Substitutions in a nanobody against a plasmid killer protein

The target was the plasmid maintenance system killer protein from the Terrabacteria group.

Target sequence: MRFKDRDIEAFWLDSSRFIPRRVPPELRRSLFRKLQMLDAAEASGSLNDLRVPPSNRLERLSGDRAGCYSIRVNRQWRLCFLWTKHGIEGVELVDYH

Starting nanobody, numbered sequentially along the chain: EVQLVESGGGLVQTGGSLRLSCTASGSMSIFHVMGWYRQVPGTQYELVAGITIGGRASYEDSVKGRFTISRDNAKNTLYLQMNSLKPEDTGMYYCAGRRADETSASWGQGTQVTVSS

Predicted structure:
């Protein structure tokens, strides 16, 4: 998968060494697990795999992010991404307040 | 335990090219994701390029079009082809690889790249 956010890409490669300052420490494990789910869905070629667990709340976005999908990291933070024929692209951690 | 060893660094003039190699002591196919980091003295590490086991590459904006990451699992080697080098590309370059079931990457010792004006 390819990233929009460089700090999240560095975290994905080595989450013990590169922790994004904007991510609270208590969310670090959850963020990495959600990234693993995106990666696995890309490898299987199945977007619908992201509907499990239901807490992902897989959603097709509208408005400013029309054409993107999201899964929740928690009630505030989401991973947004494009599902393309080349795989997952534009992975971005977004603060939804 | 798989070790990573970088080579191919050196001194080059602006506009020159270098090819960095990172050789794994065992099967590189265990690494789900690999990348090249660089550090300029007094700065944080910067992820320059990443590559998945499937061969999908990503690049820092400042190196797009100039650098190419590739992996050859049969040769257990990761490459970084660096073209049109600039003085701001000067730094220590590190190879890193992470297994699918781990949170921490394995790192090489680094190779120095120096680009003179």
């Amino acid at each position: 998968m390819r990233f929009k956010d460089r700090d999240i890409e560095a975290f994905w490669l080595d989450s013990s060494r590169f922790i994004p300052r904007r991510v609270p420490p208590e969310l670090r494990r959850s963020l990495f697990r959600k990234l693993q789910m995106l990666d696995a869905a890309e490898a299987s070629g199945s977007l619908n795999d992201l509907r499990v667990p239901p807490s992902n709340r897989l959603e097709r976005l509208s408005g400013d992010r029309a054409g993107c999908y999201s899964i929740r990291v928690n009630r505030q933070w989401r991973l947004c991404f494009l599902w393309t024929k080349h795989g997952i692209e534009g992975v971005e951690l977004v603060d939804y307040h | 335990e798989v070790q990573l060893v970088e080579s191919g660094g050196g001194l080059v003039q602006t506009g020159g090219s270098l090819r960095l190699s990172c050789t794994a002591s065992g099967s590189m196919s265990i690494f789900h994701v690999m990348g090249w980091y660089r550090q300029v003295p007094g700065t944080q590490y910067e992820l320059v390029a990443g590559i998945t086991i499937g061969g999908r590459a990503s690049y820092e904006d400042s190196v797009k079009g100039r650098f190419t990451i590739s992996r050859d699992n049969a040769k257990n080697t990761l490459y970084l082809q660096m073209n049109s080098l600039k003085p701001e590309d000067t730094g220590m370059y590190y190879c890193a690889g992470r297994r699918a079931d781990e949170t921490s990457a394995s790192w090489g010792q680094g190779t120095q790249v120096t680009v003179s004006s």

All structures and binding effects described here came from computation, not measurement.

The first mutant carried A105→V in the binder's CDR3 loop, where alanine had rested against target D14 and hydrogen-bonded to it through its backbone. According to the prediction, the substitution made the binder far worse at holding the target. No reliable pose emerged. Valine branches right beside the backbone and may have crowded that close approach to D14.

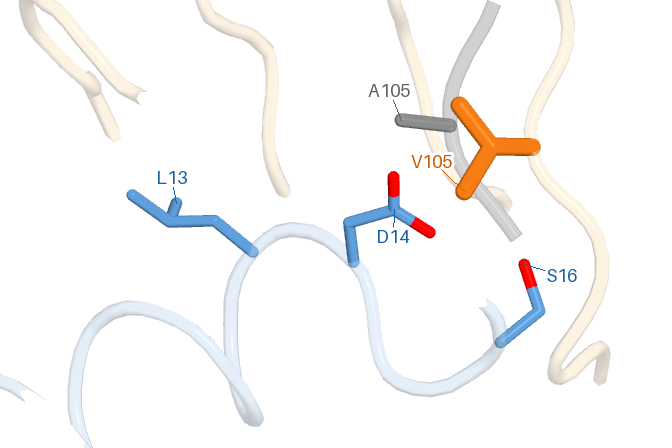
A105→V near target L13, D14 and S16, with the old side chain in gray, the new one in orange and target residues in blue. Only one of the repeated predictions is pictured each time, with dashes for its possible hydrogen bonds; the text goes by what most predictions agree on, which may be fewer bonds.

In CDR3, T103→S replaced a threonine that lay against target F32 and made backbone hydrogen bonds with target S15. Compared with the best design so far, it produced roughly equivalent predicted binding and was not kept. Serine preserved these contacts, suggesting that threonine's extra methyl group contributed little.

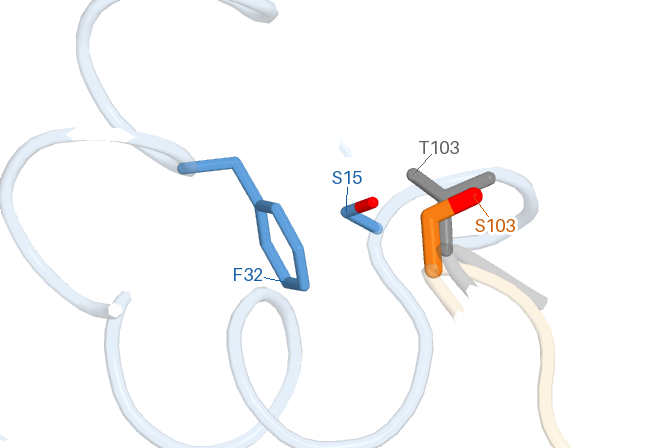
T103→S with target S15 and F32.

R56→Y changed a CDR2 arginine that formed salt bridges with target E42 and E89, leaned on H86 and hydrogen-bonded to the backbone of H86 and I88. It also sat near the like charge of target R2. The mutant was predicted to outbind the starting nanobody and became the best design so far. Tyrosine gave up the old contacts and packed against R2, while binder S58 gained a hydrogen bond to target R6. Trading repulsion for packing apparently outweighed the salt bridges, which are often worth little when exposed to water.

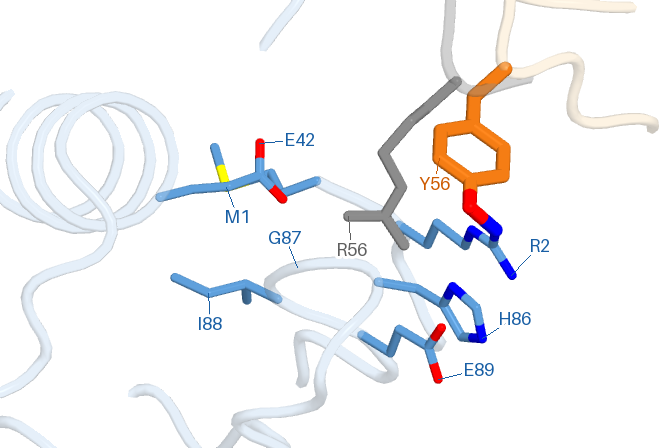
R56→Y with target R2, E42, H86, I88 and E89.

At the base of CDR3, binder A96 only grazed target L13. With A96→E, predicted binding got much worse, and the complex had no convincing arrangement. Binder V33, Y37 and R98 all gathered around L13, so glutamate probably forced both bulk and charge into a snug, greasy pocket.

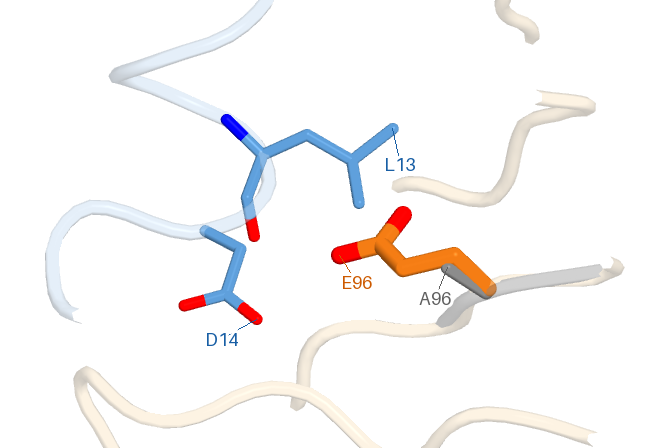
A96→E, overlaid on the earlier pose, with target L13 and D14.

Y59→K replaced a CDR2 tyrosine that just brushed target R6. The prediction was that it left the binder worse at holding the target. Lysine lightly touched target R2, and binder V33 gained packing on target W12. However, binder Y56 lost its packing on R2, S58 its bond to R6, and R98 its packing on W12. A positive charge near two target arginines may have unsettled this edge of the interface.

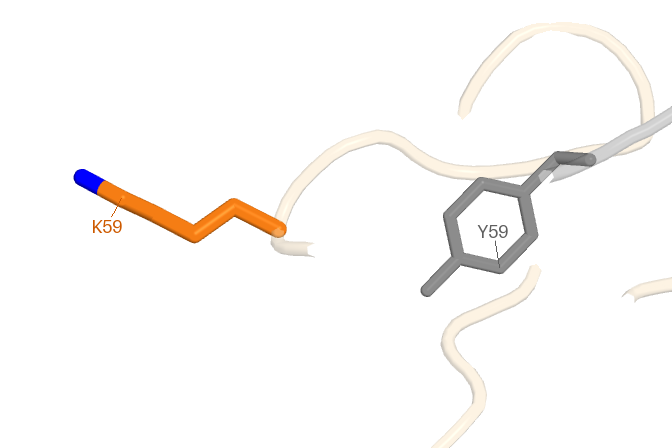
Y59→K, with the earlier binder overlaid on the new pose.

R98→W altered a CDR3 arginine that hydrogen-bonded to the backbone of target W12 and L13 and lay against both residues and F32. Relative to the best design so far, it produced far looser predicted binding. The mutant could not be placed with confidence. A rigid tryptophan presumably could not reproduce arginine's combination of a flexible stem and a tip with several hydrogen-bond donors.

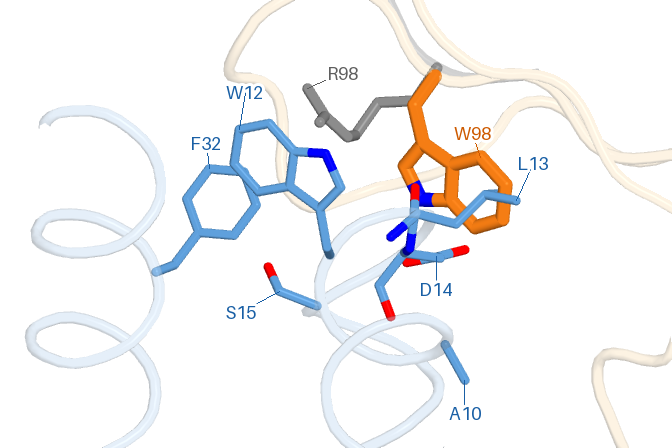
R98→W, overlaid on the earlier pose, with target W12, L13 and F32.

S104→L removed a CDR3 hydroxyl at a position that hydrogen-bonded to target S16. This binder was predicted to underperform the best design so far. Leucine made only glancing contact with target D14 and S16, and neighboring binder A105 lost its backbone bond to D14. A small polar side chain seemed better suited to this polar target loop.

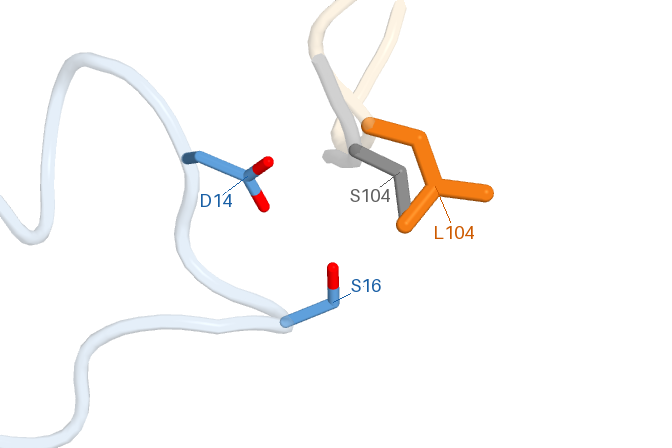
S104→L with target D14 and S16.

A96→W returned to the binder alanine that lightly touched target L13. Modelled binding got much worse, with no dependable pose. Since both charged glutamate and largely nonpolar tryptophan were so costly, lack of room was the simplest explanation. A light contact did not necessarily mean there was space to fill.

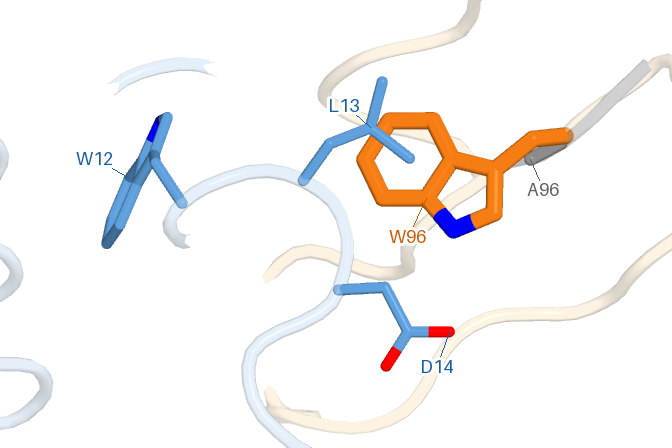
A96→W, overlaid on the earlier pose, with target W12, L13 and D14.

R98→K kept the positive charge of the binder arginine that contacted target W12, L13 and F32. According to the prediction, it made the binder far worse at holding the target, and no trustworthy pose was found. Charge alone evidently did not suffice. Lysine, like tryptophan, lacks the flat guanidinium group that probably let arginine engage the backbone of two target residues at once.

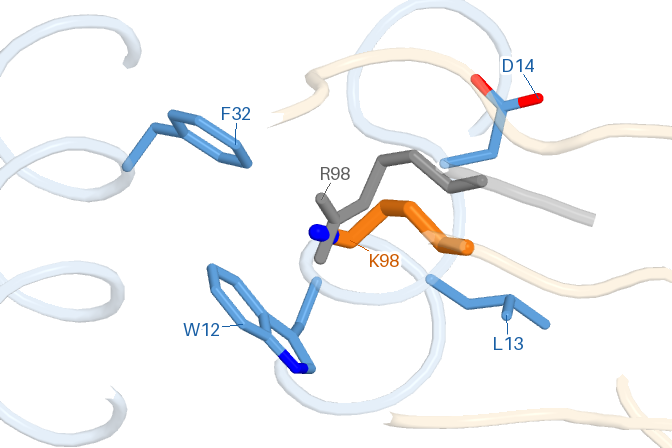
R98→K with target W12, L13, D14 and F32.

Y56→V shrank the binder tyrosine that rested on target R2. It produced about the same predicted binding as the best design so far, which stayed in place. Valine still packed on R2, although binder S58 lost its bond to target R6. Neither that bond nor an aromatic ring appeared essential.

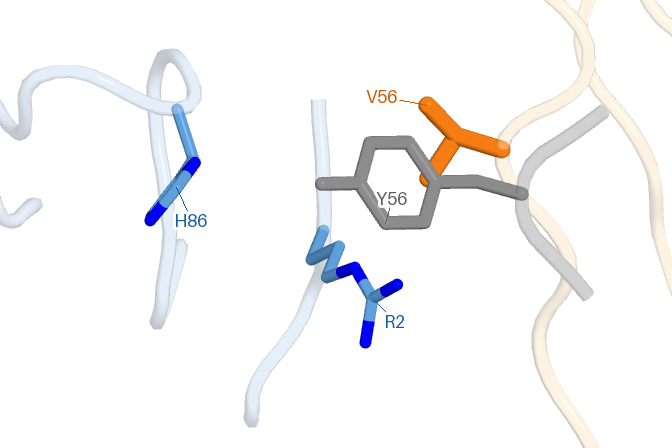
Y56→V with target R2 and H86.

Y56→G removed altogether the binder side chain that lay against target R2. The mutant was expected to bind less well than the best design so far. Glycine scarcely reached R2. Taken with tyrosine and valine, this suggested that the position needed an uncharged side chain large enough to pack, though glycine's flexibility may also have cost something.

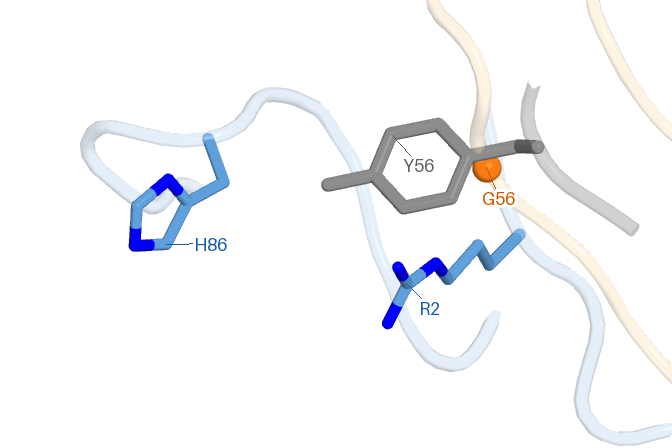
Y56→G with target R2 and H86.

In CDR2, binder S58 hydrogen-bonded to target R6 and E9. With S58→T, predicted binding got worse. Threonine kept both bonds, so the contacts did not explain the decline. Its added methyl group may have fitted awkwardly.

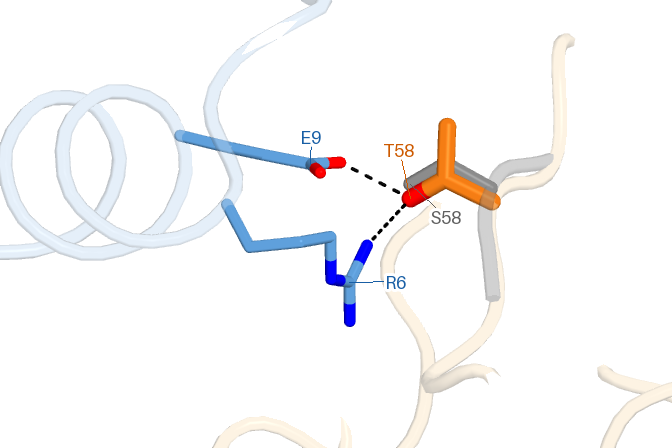
S58→T with target R6 and E9.

T103→K put a long, charged side chain at the binder position that touched target F32 and bonded to S15 through its backbone. In the prediction, the binder was no better or worse at holding the target, and threonine was retained. Lysine kept those contacts and added a backbone bond with target S16, while binder R98 lost its packing on target W12. With serine also tolerated, this position seemed to work mainly through its backbone.

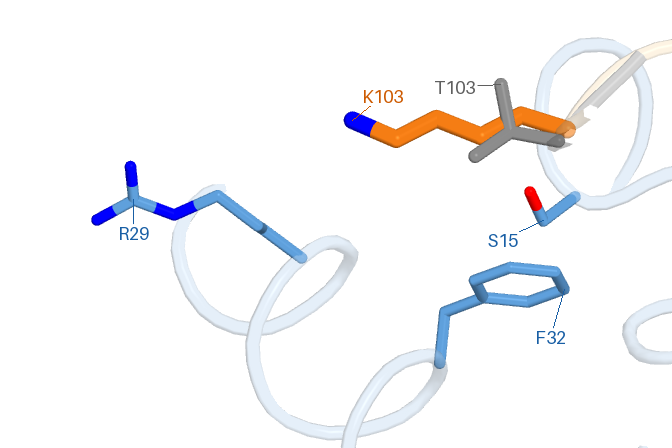
T103→K with target S15, R29 and F32.

G35→D added an acidic side chain at the end of CDR1, where glycine had been in faint contact with target L13. Against the best design so far, it produced much looser predicted binding and no credible pose. Glycine probably left room for the leucine, and aspartate would have both narrowed that space and buried a charge in it.

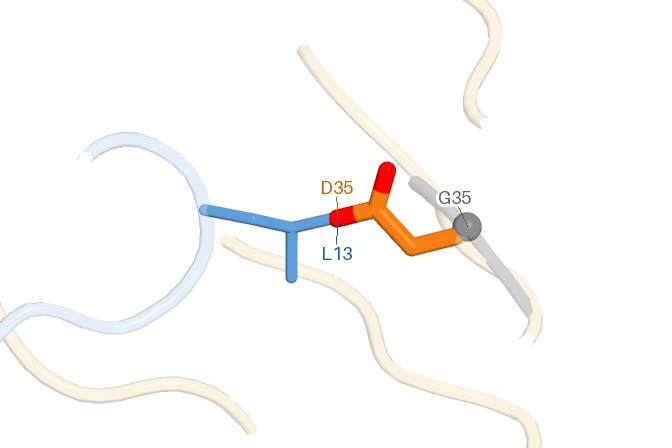
G35→D, overlaid on the earlier pose, with target L13.

A105→Y placed a large ring where the binder's alanine had nestled against target D14 and bonded to it. The mutant was predicted to underperform the best design so far. The pose shifted, and tyrosine hydrogen-bonded to the backbone of target L13 instead. Binder Y37 left L13 and bonded to D14, binder L47 moved from target R6 and E9 to F18, and binder V33 picked up target W12. The ring apparently fitted only by rearranging the interface, which may be why it cost less than valine.

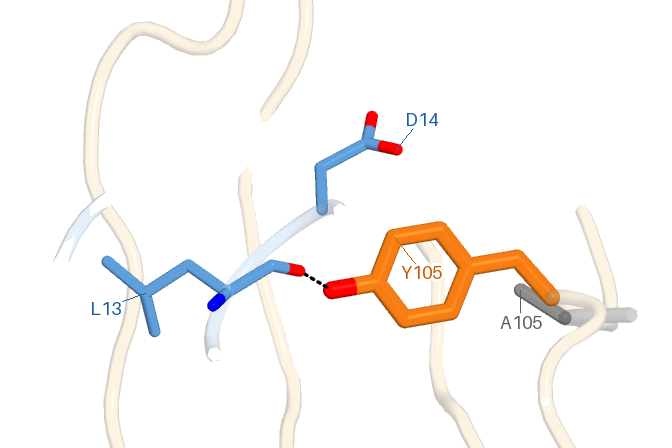
A105→Y, with the earlier binder overlaid on the new pose, beside target L13 and D14.

E102→Q neutralized a CDR3 glutamate that only skimmed target F32. Predicted binding got better, and this mutant, which also carried R56→Y, became the best design so far. Glutamine touched F32 just as lightly, so the contacts offered no explanation. Shedding a negative charge near a nonpolar surface may have helped.

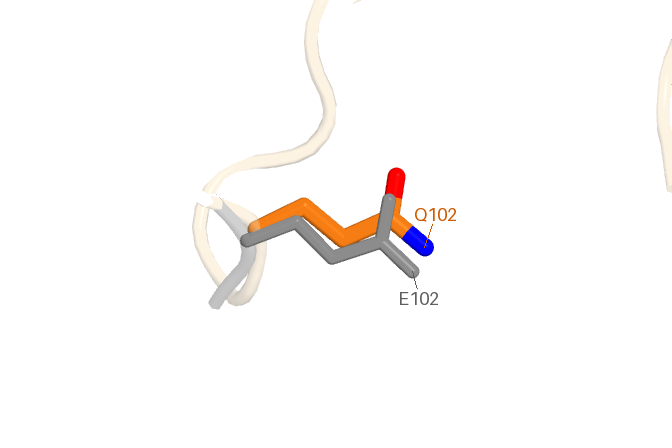
Close-up of E102→Q in the binder.

A100→K lengthened a CDR3 residue that had marginal contact with target Q36. According to the prediction, it made the binder better at holding the target, and it was carried forward with the two earlier substitutions. Lysine had no consistent contact with the target. An effect on loop shape or longer-range electrostatics was possible, but the cause remained unclear.

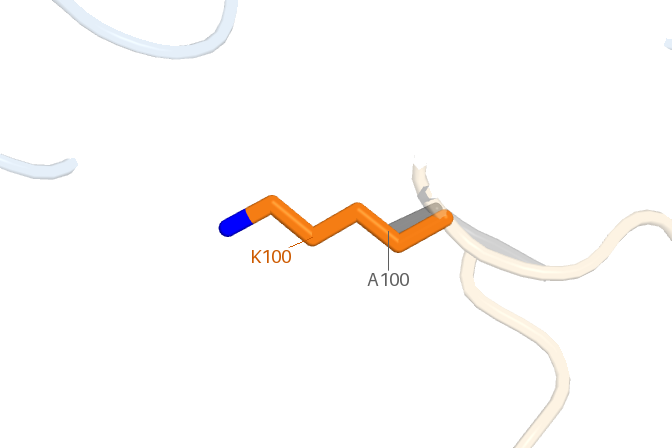
Close-up of A100→K in the binder.

A105→R brought a positive charge to the binder position that packed against and bonded to the acidic target D14. Compared with the best design so far, it produced far looser predicted binding, and the complex did not settle into a reliable pose. Valine, tyrosine and arginine had all fared worse than alanine, pointing to a size limit that a complementary charge could not overcome.

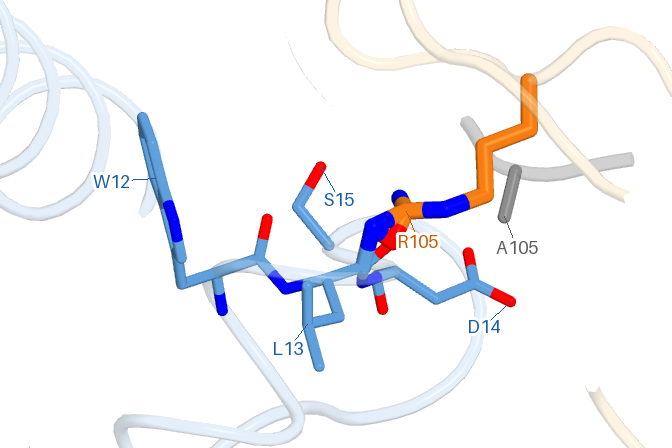
A105→R with target W12, L13, D14 and S15.

Q102→R replaced the binder glutamine at the fringe of target F32. The mutant roughly matched the best design so far in predicted binding and was not adopted. Arginine likewise only brushed F32. The earlier gain here therefore seemed to come from losing glutamate, with no further benefit from a positive charge.

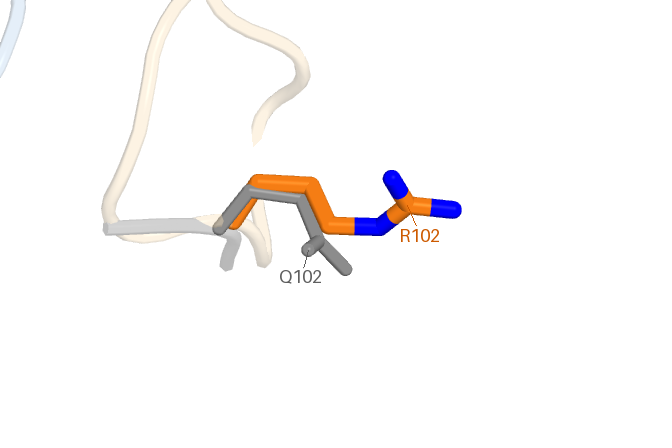
Close-up of Q102→R in the binder.

The best design overall combined R56→Y, A100→K and E102→Q. It was predicted to bind far better than the starting nanobody, although confidence in its modelled interface was only moderate.

Final sequence: EVQLVESGGGLVQTGGSLRLSCTASGSMSIFHVMGWYRQVPGTQYELVAGITIGGYASYEDSVKGRFTISRDNAKNTLYLQMNSLKPEDTGMYYCAGRRKDQTSASWGQGTQVTVSS

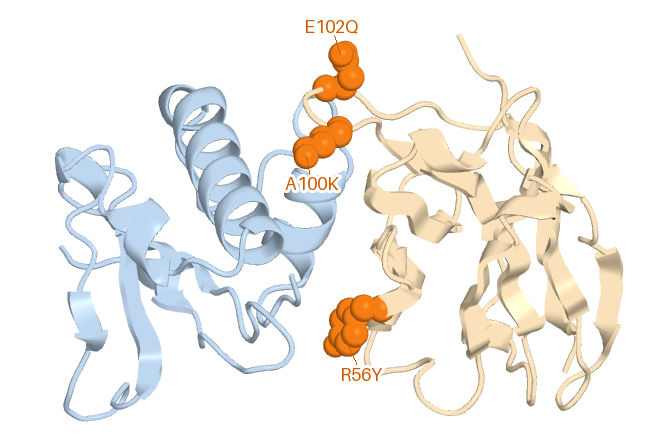
The final complex, with the target in pale blue, the binder in pale orange and the side chains that differ from the start as orange spheres.

The predictions favored a binder that fitted closely around the target's W12 to F18 stretch. Binder R98 was central, bonding to the backbone of W12 and L13, and neither lysine nor tryptophan could replace it. Binder G35, A96 and A105 were best left small, since every larger replacement hurt. Along the target's S15 and S16, binder position 104 favored serine over leucine, while position 103 relied on its backbone and accepted varied side chains.

Other modelled contacts were never tested by substitution. Binder V33 and Y37 packed on target L13, binder Y37, Y45 and W107 covered target F18, and binder L47 lay on target E9 and A10. Binder W107 also hydrogen-bonded to target D14, and binder H32 to target D39.

At the edges, the predictions favored an uncharged packing side chain such as tyrosine or valine at binder position 56, serine at 58 facing target E9, and tyrosine over lysine at 59. They also preferred lysine to alanine at 100 and glutamine or arginine to glutamate at 102, for reasons the contacts did not reveal. They argued against placing positive charge near target R2 and R6, disturbing binder R98, or adding bulk against target L13 and D14.